A glutamate on an exposed helix, flanked by a glycine, an alanine and a tyrosine, is the most distinctive residue of the site considered here. It belongs to a bacterial DUF4160 domain-containing protein, and the binder is a nanobody of 118 residues. All structures and changes in binding described below come from computational prediction and scoring, with none measured in the laboratory.

Target sequence: MSPTIFRERGYRFFFFSREESRSHVHVYCGSGEAKFWLEPEIELAKNYHLSRTQLKEIEGIIEAHYHELKSAWQRHFGS

Starting nanobody sequence: QVQLQESGGGLVQPGGSLRLSCIASGRTSSIFVMGWFRQVPGKERTFVSGISLRYDTTYYVNSVKGRFTISRDRAKNTVYLQMNSLKPEDTAVYYCAATLRRRMKTYWGQGTQVTVSS

Computed backbone of the complex, before any changes:
């Protein structure tokens, strides 16, 4: 079961169940949700109802938090 | 490969300020995030602050929010950490880090000592 990692600017960042080996993060807010891959690079995987502006904002947050996200993924799921 | 050079550390009284700089050189075009970590002797390196180089989005751990500001100069490939209202618990070696896109490899500087003591 994936925990909430952090909240930032109205977005909730969390890991979902480990459905895949590729590292990723889920993002939820009132207007929608998205999934981003973390490796081999940061890349949008799915988007429901988030605007282009919101997605760019989320990418910046992911990038600024990258070291913590990578550490949290390793701690929760292992390598 | 990327080389990082920190500067700006020193000795300062509690409540004082320091500004750290980190200049990146080498193959810097693929760096997507730079940031600062700190380490107290005998303990692991811990995250302090990061900045997205595409979006300038910043992030701070709670213990430094409101006191530290990360920024960068796009033209100089330089990241700064303005440290205000310094406390003795901020004493540490501060390391600059840069992570490259694609391989997600992190490069580290040699560190700069910050000492906050009366």
């Amino acid at each position: 079961m994936s925990p909430t990692i952090f909240r930032e600017r109205g977005y909730r960042f969390f890991f979902f169940s480990r459905e895949e080996s590729r590292s990723h993060v889920h993002v939820y807010c009132g207007s929608g949700e998205a999934k981003f891959w973390l490796e081999p690079e940061i890349e949008l995987a799915k988007n429901y109802h988030l605007s282009r502006t919101q997605l760019k904002e989320i990418e910046g947050i992911i990038e600024a938090h990258y070291h913590e996200l990578k550490s949290a993924w390793q701690r929760h799921f292992g390598s | 490969q990327v080389q990082l050079q920190e500067s700006g550390g020193g000795l300062v009284q509690p409540g004082g300020s320091l500004r750290l700089s980190c200049i990146a050189s080498g193959r810097t075009s693929s760096i997507f995030v730079m940031g600062w970590f700190r380490q107290v002797p005998g303990k692991e390196r811990t995250f302090v602050s990061g900045i997205s180089l595409r979006y300038d989005t910043t992030y701070y751990v709670n213990s430094v929010k409101g006191r530290f500001t990360i920024s960068r100069d796009r033209a100089k490939n330089t990241v700064y950490l303005q440290m205000n209202s310094l406390k003795p618990e901020d004493t540490a070696v501060y390391y600059c880090a840069a992570t490259l896109r694609r391989r997600m490899k992190t490069y580290w500087g040699q560190g700069t000592q910050v000492t906050v003591s009366s």

Residues are numbered sequentially along each chain, without an antibody numbering scheme. The glutamate is the target's E63, in a helical stretch running from K56 to E68, beside a loop that includes P40, E41 and I42. The nanobody is modelled against this surface with all three CDRs and the framework residues F37 and F47. Each candidate is made from, and compared with, the best design so far, called the parent sequence.

## Candidate 1: positions 32 and 52

The first candidate carries F32V + S52R. In the starting nanobody, F32 of CDR1 rests against the target's I42, E63 and Y66, while S52 of CDR2 hydrogen bonds to E63.

The predicted effect is strongly negative, and no reliable complex emerges. Valine may be too short to replace the ring, and arginine, although its charge complements glutamate, may be too large for the serine's place. Either change could be responsible.

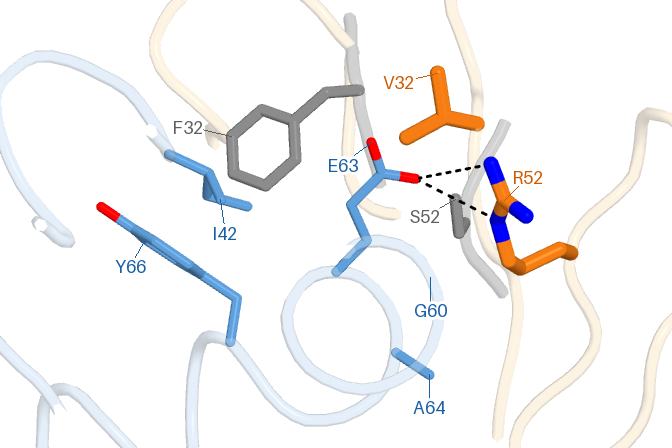
S52R and F32V near target residues I42, E63 and Y66, with old side chains in gray, new ones in orange and the target's residues in blue. Here and below, any dashes link polar atoms that lie close in one sampled model; only those that persist from model to model count as bonds in the text.

## Candidate 2: positions 33 and 55

V33H + Y55N alters CDR1 and CDR2. The binder's V33 lies against the target's E63, and Y55 spreads over E59, G60 and E63 while hydrogen bonding to E59.

This candidate is far inferior by the score, and its position on the target is uncertain. Glycine leaves an open patch on a helix that a flat ring can cover, so asparagine probably gives up useful packing. A bulkier, more polar histidine at 33 may add to the cost.

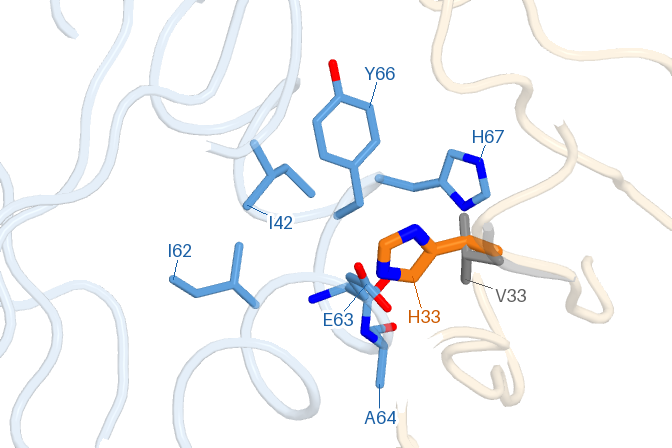
V33H, with the variant laid onto the parent's pose, near target residues E63, A64, Y66 and H67.

## Candidate 3: positions 55 and 102

Y55A + R102M replaces the same tyrosine along with a CDR3 arginine that only grazes the target's P40 and E41.

The pair is predicted to weaken binding greatly and yields no dependable binding mode. Alanine has neither ring nor hydroxyl, which makes it the likelier cause, although removing a positive charge near this acidic surface could also matter.

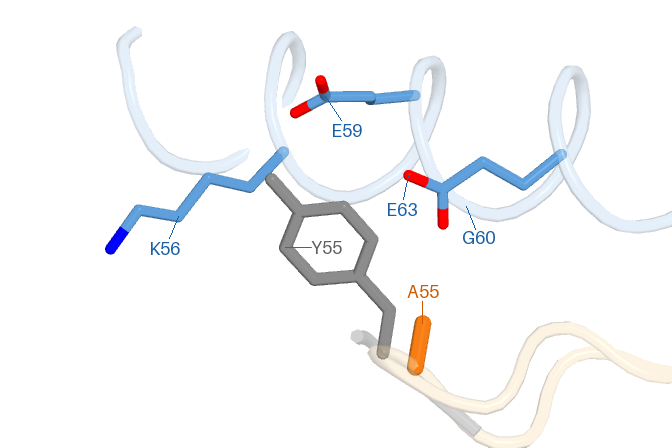
Y55A beside target residues K56, E59, G60 and E63.

## Candidate 4: positions 28 and 33

Both changes in T28I + V33L fall in CDR1. T28 has no consistent contact with the target, whereas V33 sits against the target's E63.

The result is superior by the score and becomes the parent sequence. I28 still makes no consistent contact, but L33 lightly brushes the target's E63, A64, Y66 and H67, and the binder's F47 gains packing against H67. The longer leucine may seat the nanobody better along the helix, though this candidate cannot separate the two changes.

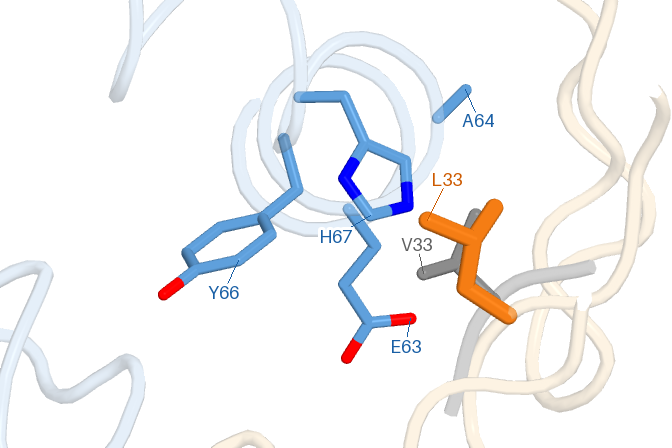
V33L facing target residues E63, A64, Y66 and H67.

## Candidate 5: positions 33 and 101

L33Q + R101L exchanges the new leucine, with its light helix contacts, and a CDR3 arginine. R101 forms salt bridges with the target's E59 and E63 and hydrogen bonds to the backbone of I42.

Predicted binding weakens sharply, with no trustworthy placement. Leucine can supply none of the arginine's polar bonds, probably leaving the glutamates less well compensated. Glutamine may also suit the partly nonpolar surroundings of position 33 poorly.

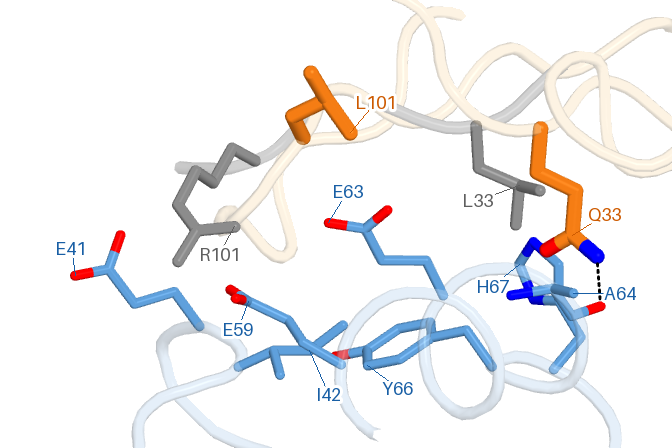
L33Q and R101L among target residues I42, E59, E63, Y66 and H67.

## Candidate 6: position 104

M104L is a single change in CDR3, where methionine nestles against the target's P40, E41, I42 and Y66.

Its predicted effect is positive, and it is carried forward. L104 keeps the packing on P40, E41 and Y66 but not I42. The binder's L33 now presses on Y66, while its Y59 loses a hydrogen bond to the target's E68. Leucine is less flexible than methionine and may fit more neatly between loop and helix.

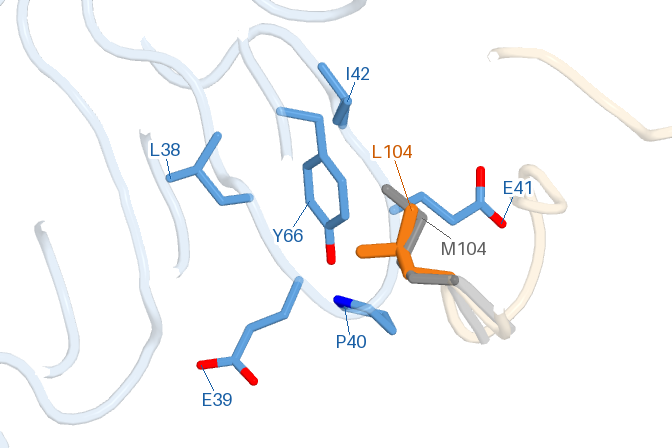
M104L beside target residues P40, E41, I42 and Y66.

## Candidate 7: position 34

M34I changes a CDR1 residue that makes no sustained contact with the target.

By the score it is markedly inferior, and the complex cannot be modelled with confidence. Interface contacts do not explain this. The position usually points into a nanobody's core, so isoleucine, which branches next to the backbone, may disturb the support for CDR1.

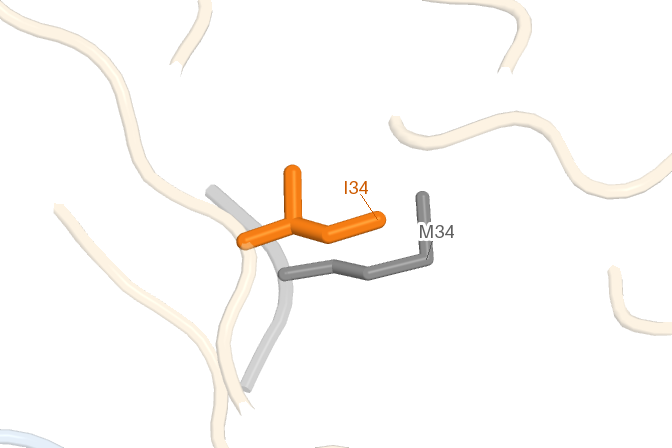
M34I, with no target residue close enough to be drawn.

## Candidate 8: position 58

T58I replaces a CDR2 threonine that only skims the target's A64.

The predicted effect is essentially neutral, and the parent sequence is retained. I58 skims A64 in the same way, and the hydrogen bond from the binder's Y59 to the target's E68 returns without evident benefit. The side chain at 58 appears too peripheral for added hydrophobicity to help.

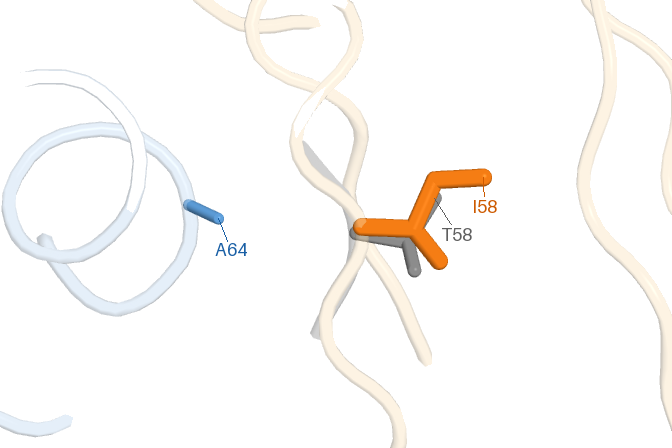
T58I next to target residue A64.

## Candidate 9: positions 32, 55 and 102

F32M + Y55Q + R102K touches every CDR. F32 meets the target's I42, E63 and Y66, Y55 covers E59, G60 and E63 and bonds to E59, and R102 lies at the fringe of P40 and E41.

Together they are predicted to weaken binding severely, leaving the orientation unresolved. Glutamine can hydrogen bond but offers no aromatic face. Every candidate lacking Y55 has fared this way, which points to the tyrosine, although it is never changed alone.

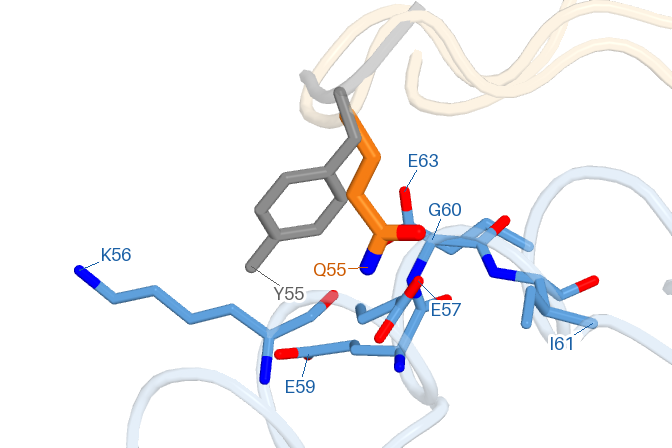
Y55Q, with the variant laid onto the parent's pose, near target residues K56, E59, G60 and E63.

## Candidate 10: position 104

L104I substitutes an isomer for the leucine that contacts the target's P40, E41 and Y66.

The predicted effect is large and negative. I104 still meets E41 and Y66 but no longer packs on P40, and the binder's L33 and T99 both lose their packing on Y66. A restored Y59 bond to the target's E68 and new contact between the binder's T106 and H67 do not compensate. Since methionine and leucine both serve here, branching beside the backbone is the likely problem.

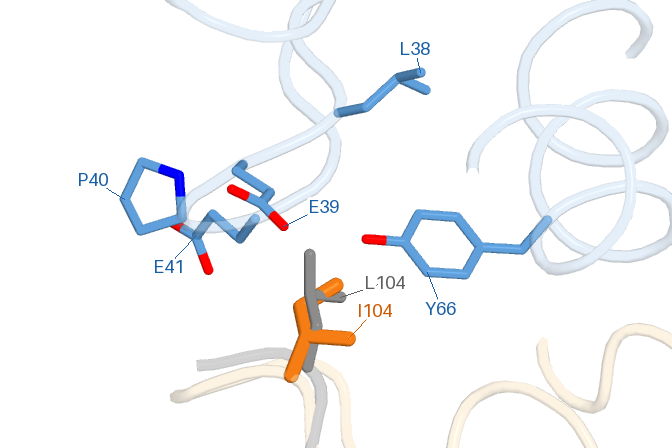
L104I beside target residues P40, E41 and Y66.

## Candidate 11: positions 30, 32 and 53

In S30D + F32M + L53V, only F32 has regular contacts, with the target's I42, E63 and Y66. S30 in CDR1 and L53 in CDR2 have none.

This combination is predicted to strengthen binding, and all three changes enter the parent sequence. M32 keeps the phenylalanine's partners, D30 and V53 gain none, and L33 loses its packing on Y66. The contacts do not account for the gain, and no single change can be credited. Methionine is evidently tolerated at 32, however, which adds to the suspicion on Y55Q in candidate 9.

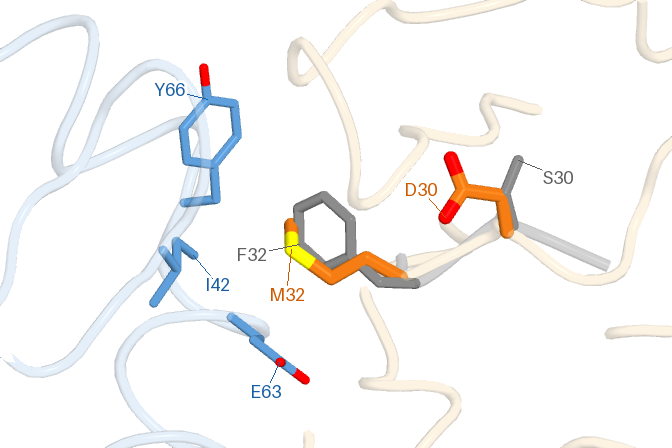
F32M and S30D, shown with target residues I42, E63 and Y66.

## Candidate 12: positions 101 and 103

R101Y + R103M removes two CDR3 arginines. R101 pairs with the target's E59 and E63, and the backbone of R103 hydrogen bonds to that of P40.

The candidate proves far inferior by the score, with no credible docking. Methionine could in principle keep a backbone bond, whereas tyrosine cannot form salt bridges. As in candidate 5, lost charge at 101 is a plausible cause, though it is not isolated.

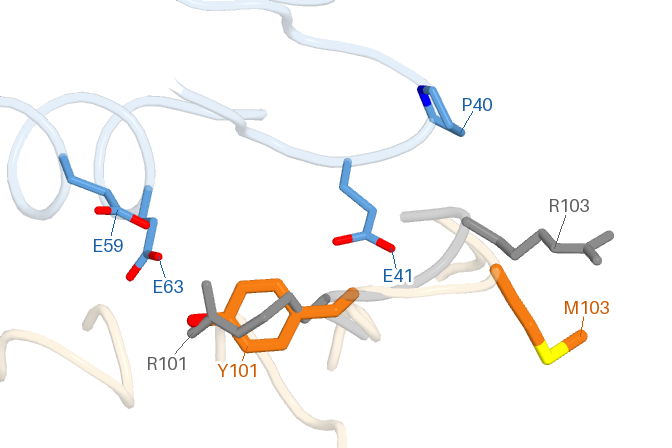
R101Y and R103M, with the variant laid onto the parent's pose, near target residues P40, E41, E59 and E63.

## Candidate 13: position 52

S52L acts alone on the CDR2 serine that hydrogen bonds to the target's E63.

A steep drop in predicted binding follows, and no well-defined complex is found. Leucine removes the hydroxyl and probably crowds the helix. The result suggests that the large arginine at 52 could alone have caused the outcome of candidate 1.

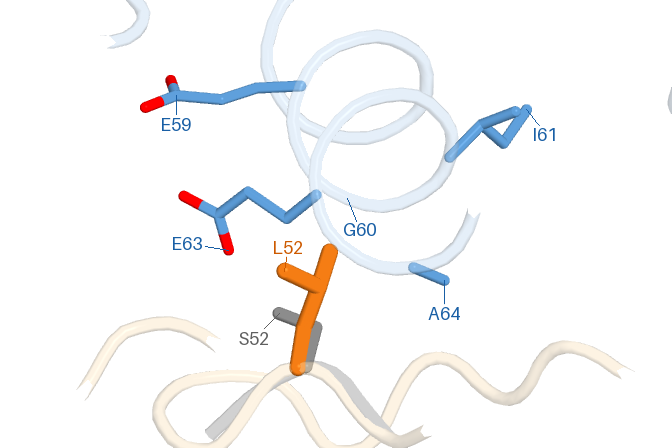
S52L, with the variant laid onto the parent's pose, near target residues G60, E63 and A64.

## Candidate 14: positions 33 and 103

L33V + R103N restores the original valine and shortens a CDR3 side chain. L33 lightly touches the target's E63, A64, Y66 and H67, and R103 has its backbone bond to P40.

The predicted effect is heavily negative. V33 packs on E63 and A64, and N103 has no lasting contact. The binder's F47 moves from H67 to H65 and its T57 leaves G60 and I61, while its E44 and R54 gain salt bridges with the target's R75 and E63, respectively. The nanobody appears to shift into a poorer fit, to which either change may contribute.

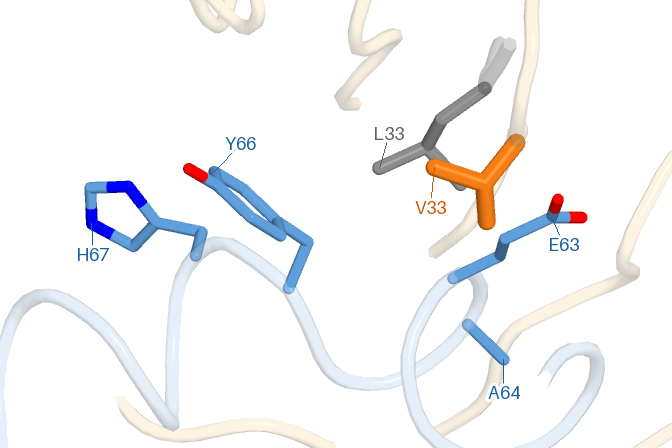
L33V facing target residues E63, A64, Y66 and H67.

## Candidate 15: positions 33 and 54

L33V + R54K combines the same reversion, at the leucine brushing the helix, with a change to the CDR2 arginine that forms a salt bridge with the target's E59.

This pair also scores as much inferior. K54 preserves the salt bridge and V33 packs on E63 and A64, but the binder's F47 again trades H67 for H65, Y55 loses packing on E63, and T57 leaves G60. The binder's E44 again pairs with the target's R75, and the T58 backbone bonds to the target's R9. A similar shift in both valine candidates suggests that leucine at 33 helps hold the alignment.

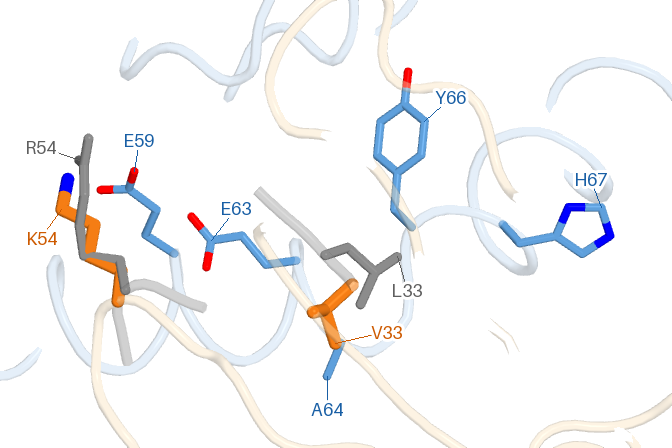
L33V and R54K near target residues E59, E63, A64, Y66 and H67.

## Candidate 16: positions 52 and 102

S52T + R102I adds a methyl group to the serine bonded to the target's E63 and replaces the arginine at the edge of P40 and E41.

These changes are predicted to weaken binding substantially. T52 packs against E63 and A64 but loses the hydrogen bond, and I102 remains marginal. The binder's L104 gains contact with I42, while Y55 loses its bond to E59 and its packing on E59 and G60. Even one methyl may push CDR2 off the helix, consistent with the larger replacements at 52, although R102I may share the responsibility.

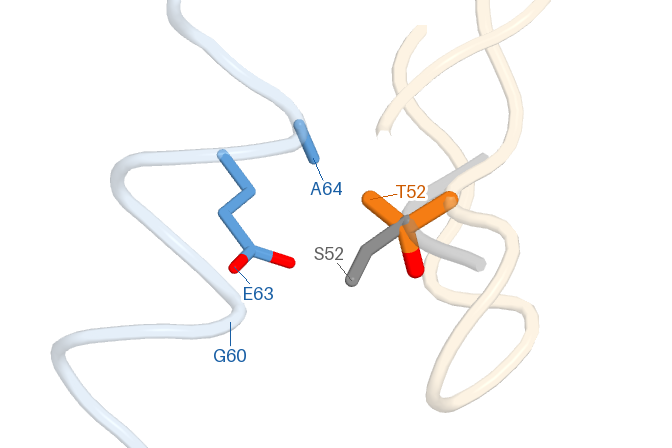
S52T beside target residues G60, E63 and A64.

## The final design and the target's preferences

The best design is candidate 11, which carries T28I + S30D + F32M + V33L + L53V + M104L. It is far superior to the starting nanobody by the score, and its interface is predicted with confidence.

Final nanobody sequence: QVQLQESGGGLVQPGGSLRLSCIASGRISDIMLMGWFRQVPGKERTFVSGISVRYDTTYYVNSVKGRFTISRDRAKNTVYLQMNSLKPEDTAVYYCAATLRRRLKTYWGQGTQVTVSS

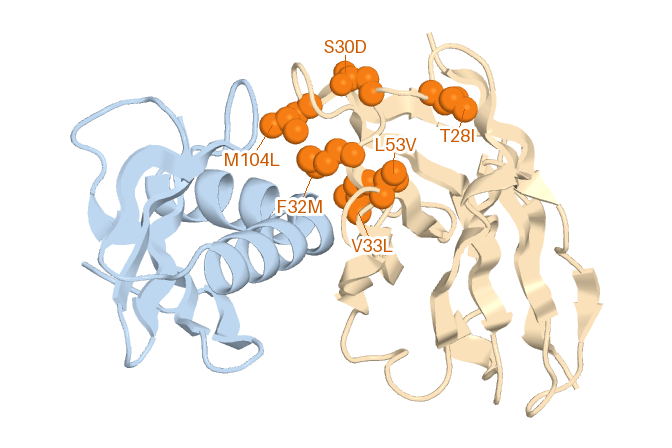
The whole final complex, with the target in pale blue, the binder in pale orange and side chains that differ from the start as orange spheres.

The predictions favor a binder that meets the target's E59 and E63 with positive charge and well-placed hydroxyls. R101 pairs with both glutamates, R54 with E59, and the small S52 bonds to E63. Y55 bonds to E59 and lies across the helix around G60, with T57 and Y59 extending the cover toward the target's E68.

Around the target's Y66, H67 and neighbouring loop, the preference is for hydrophobic side chains of the right shape: methionine or phenylalanine at binder position 32, and leucine at 33 and 104. The binder's F37 and F47 rest on H67, T99 hydrogen bonds to it, and the R103 backbone engages P40.

The clearest things to avoid, each tested alone, are leucine at 52 and isoleucine at 34 or 104. Combined changes also argue against any enlargement of S52, loss of the Y55 ring or the R101 charge, and shorter or polar residues at 33. New salt bridges at the margins are not predicted to make up for a poorer fit along the helix.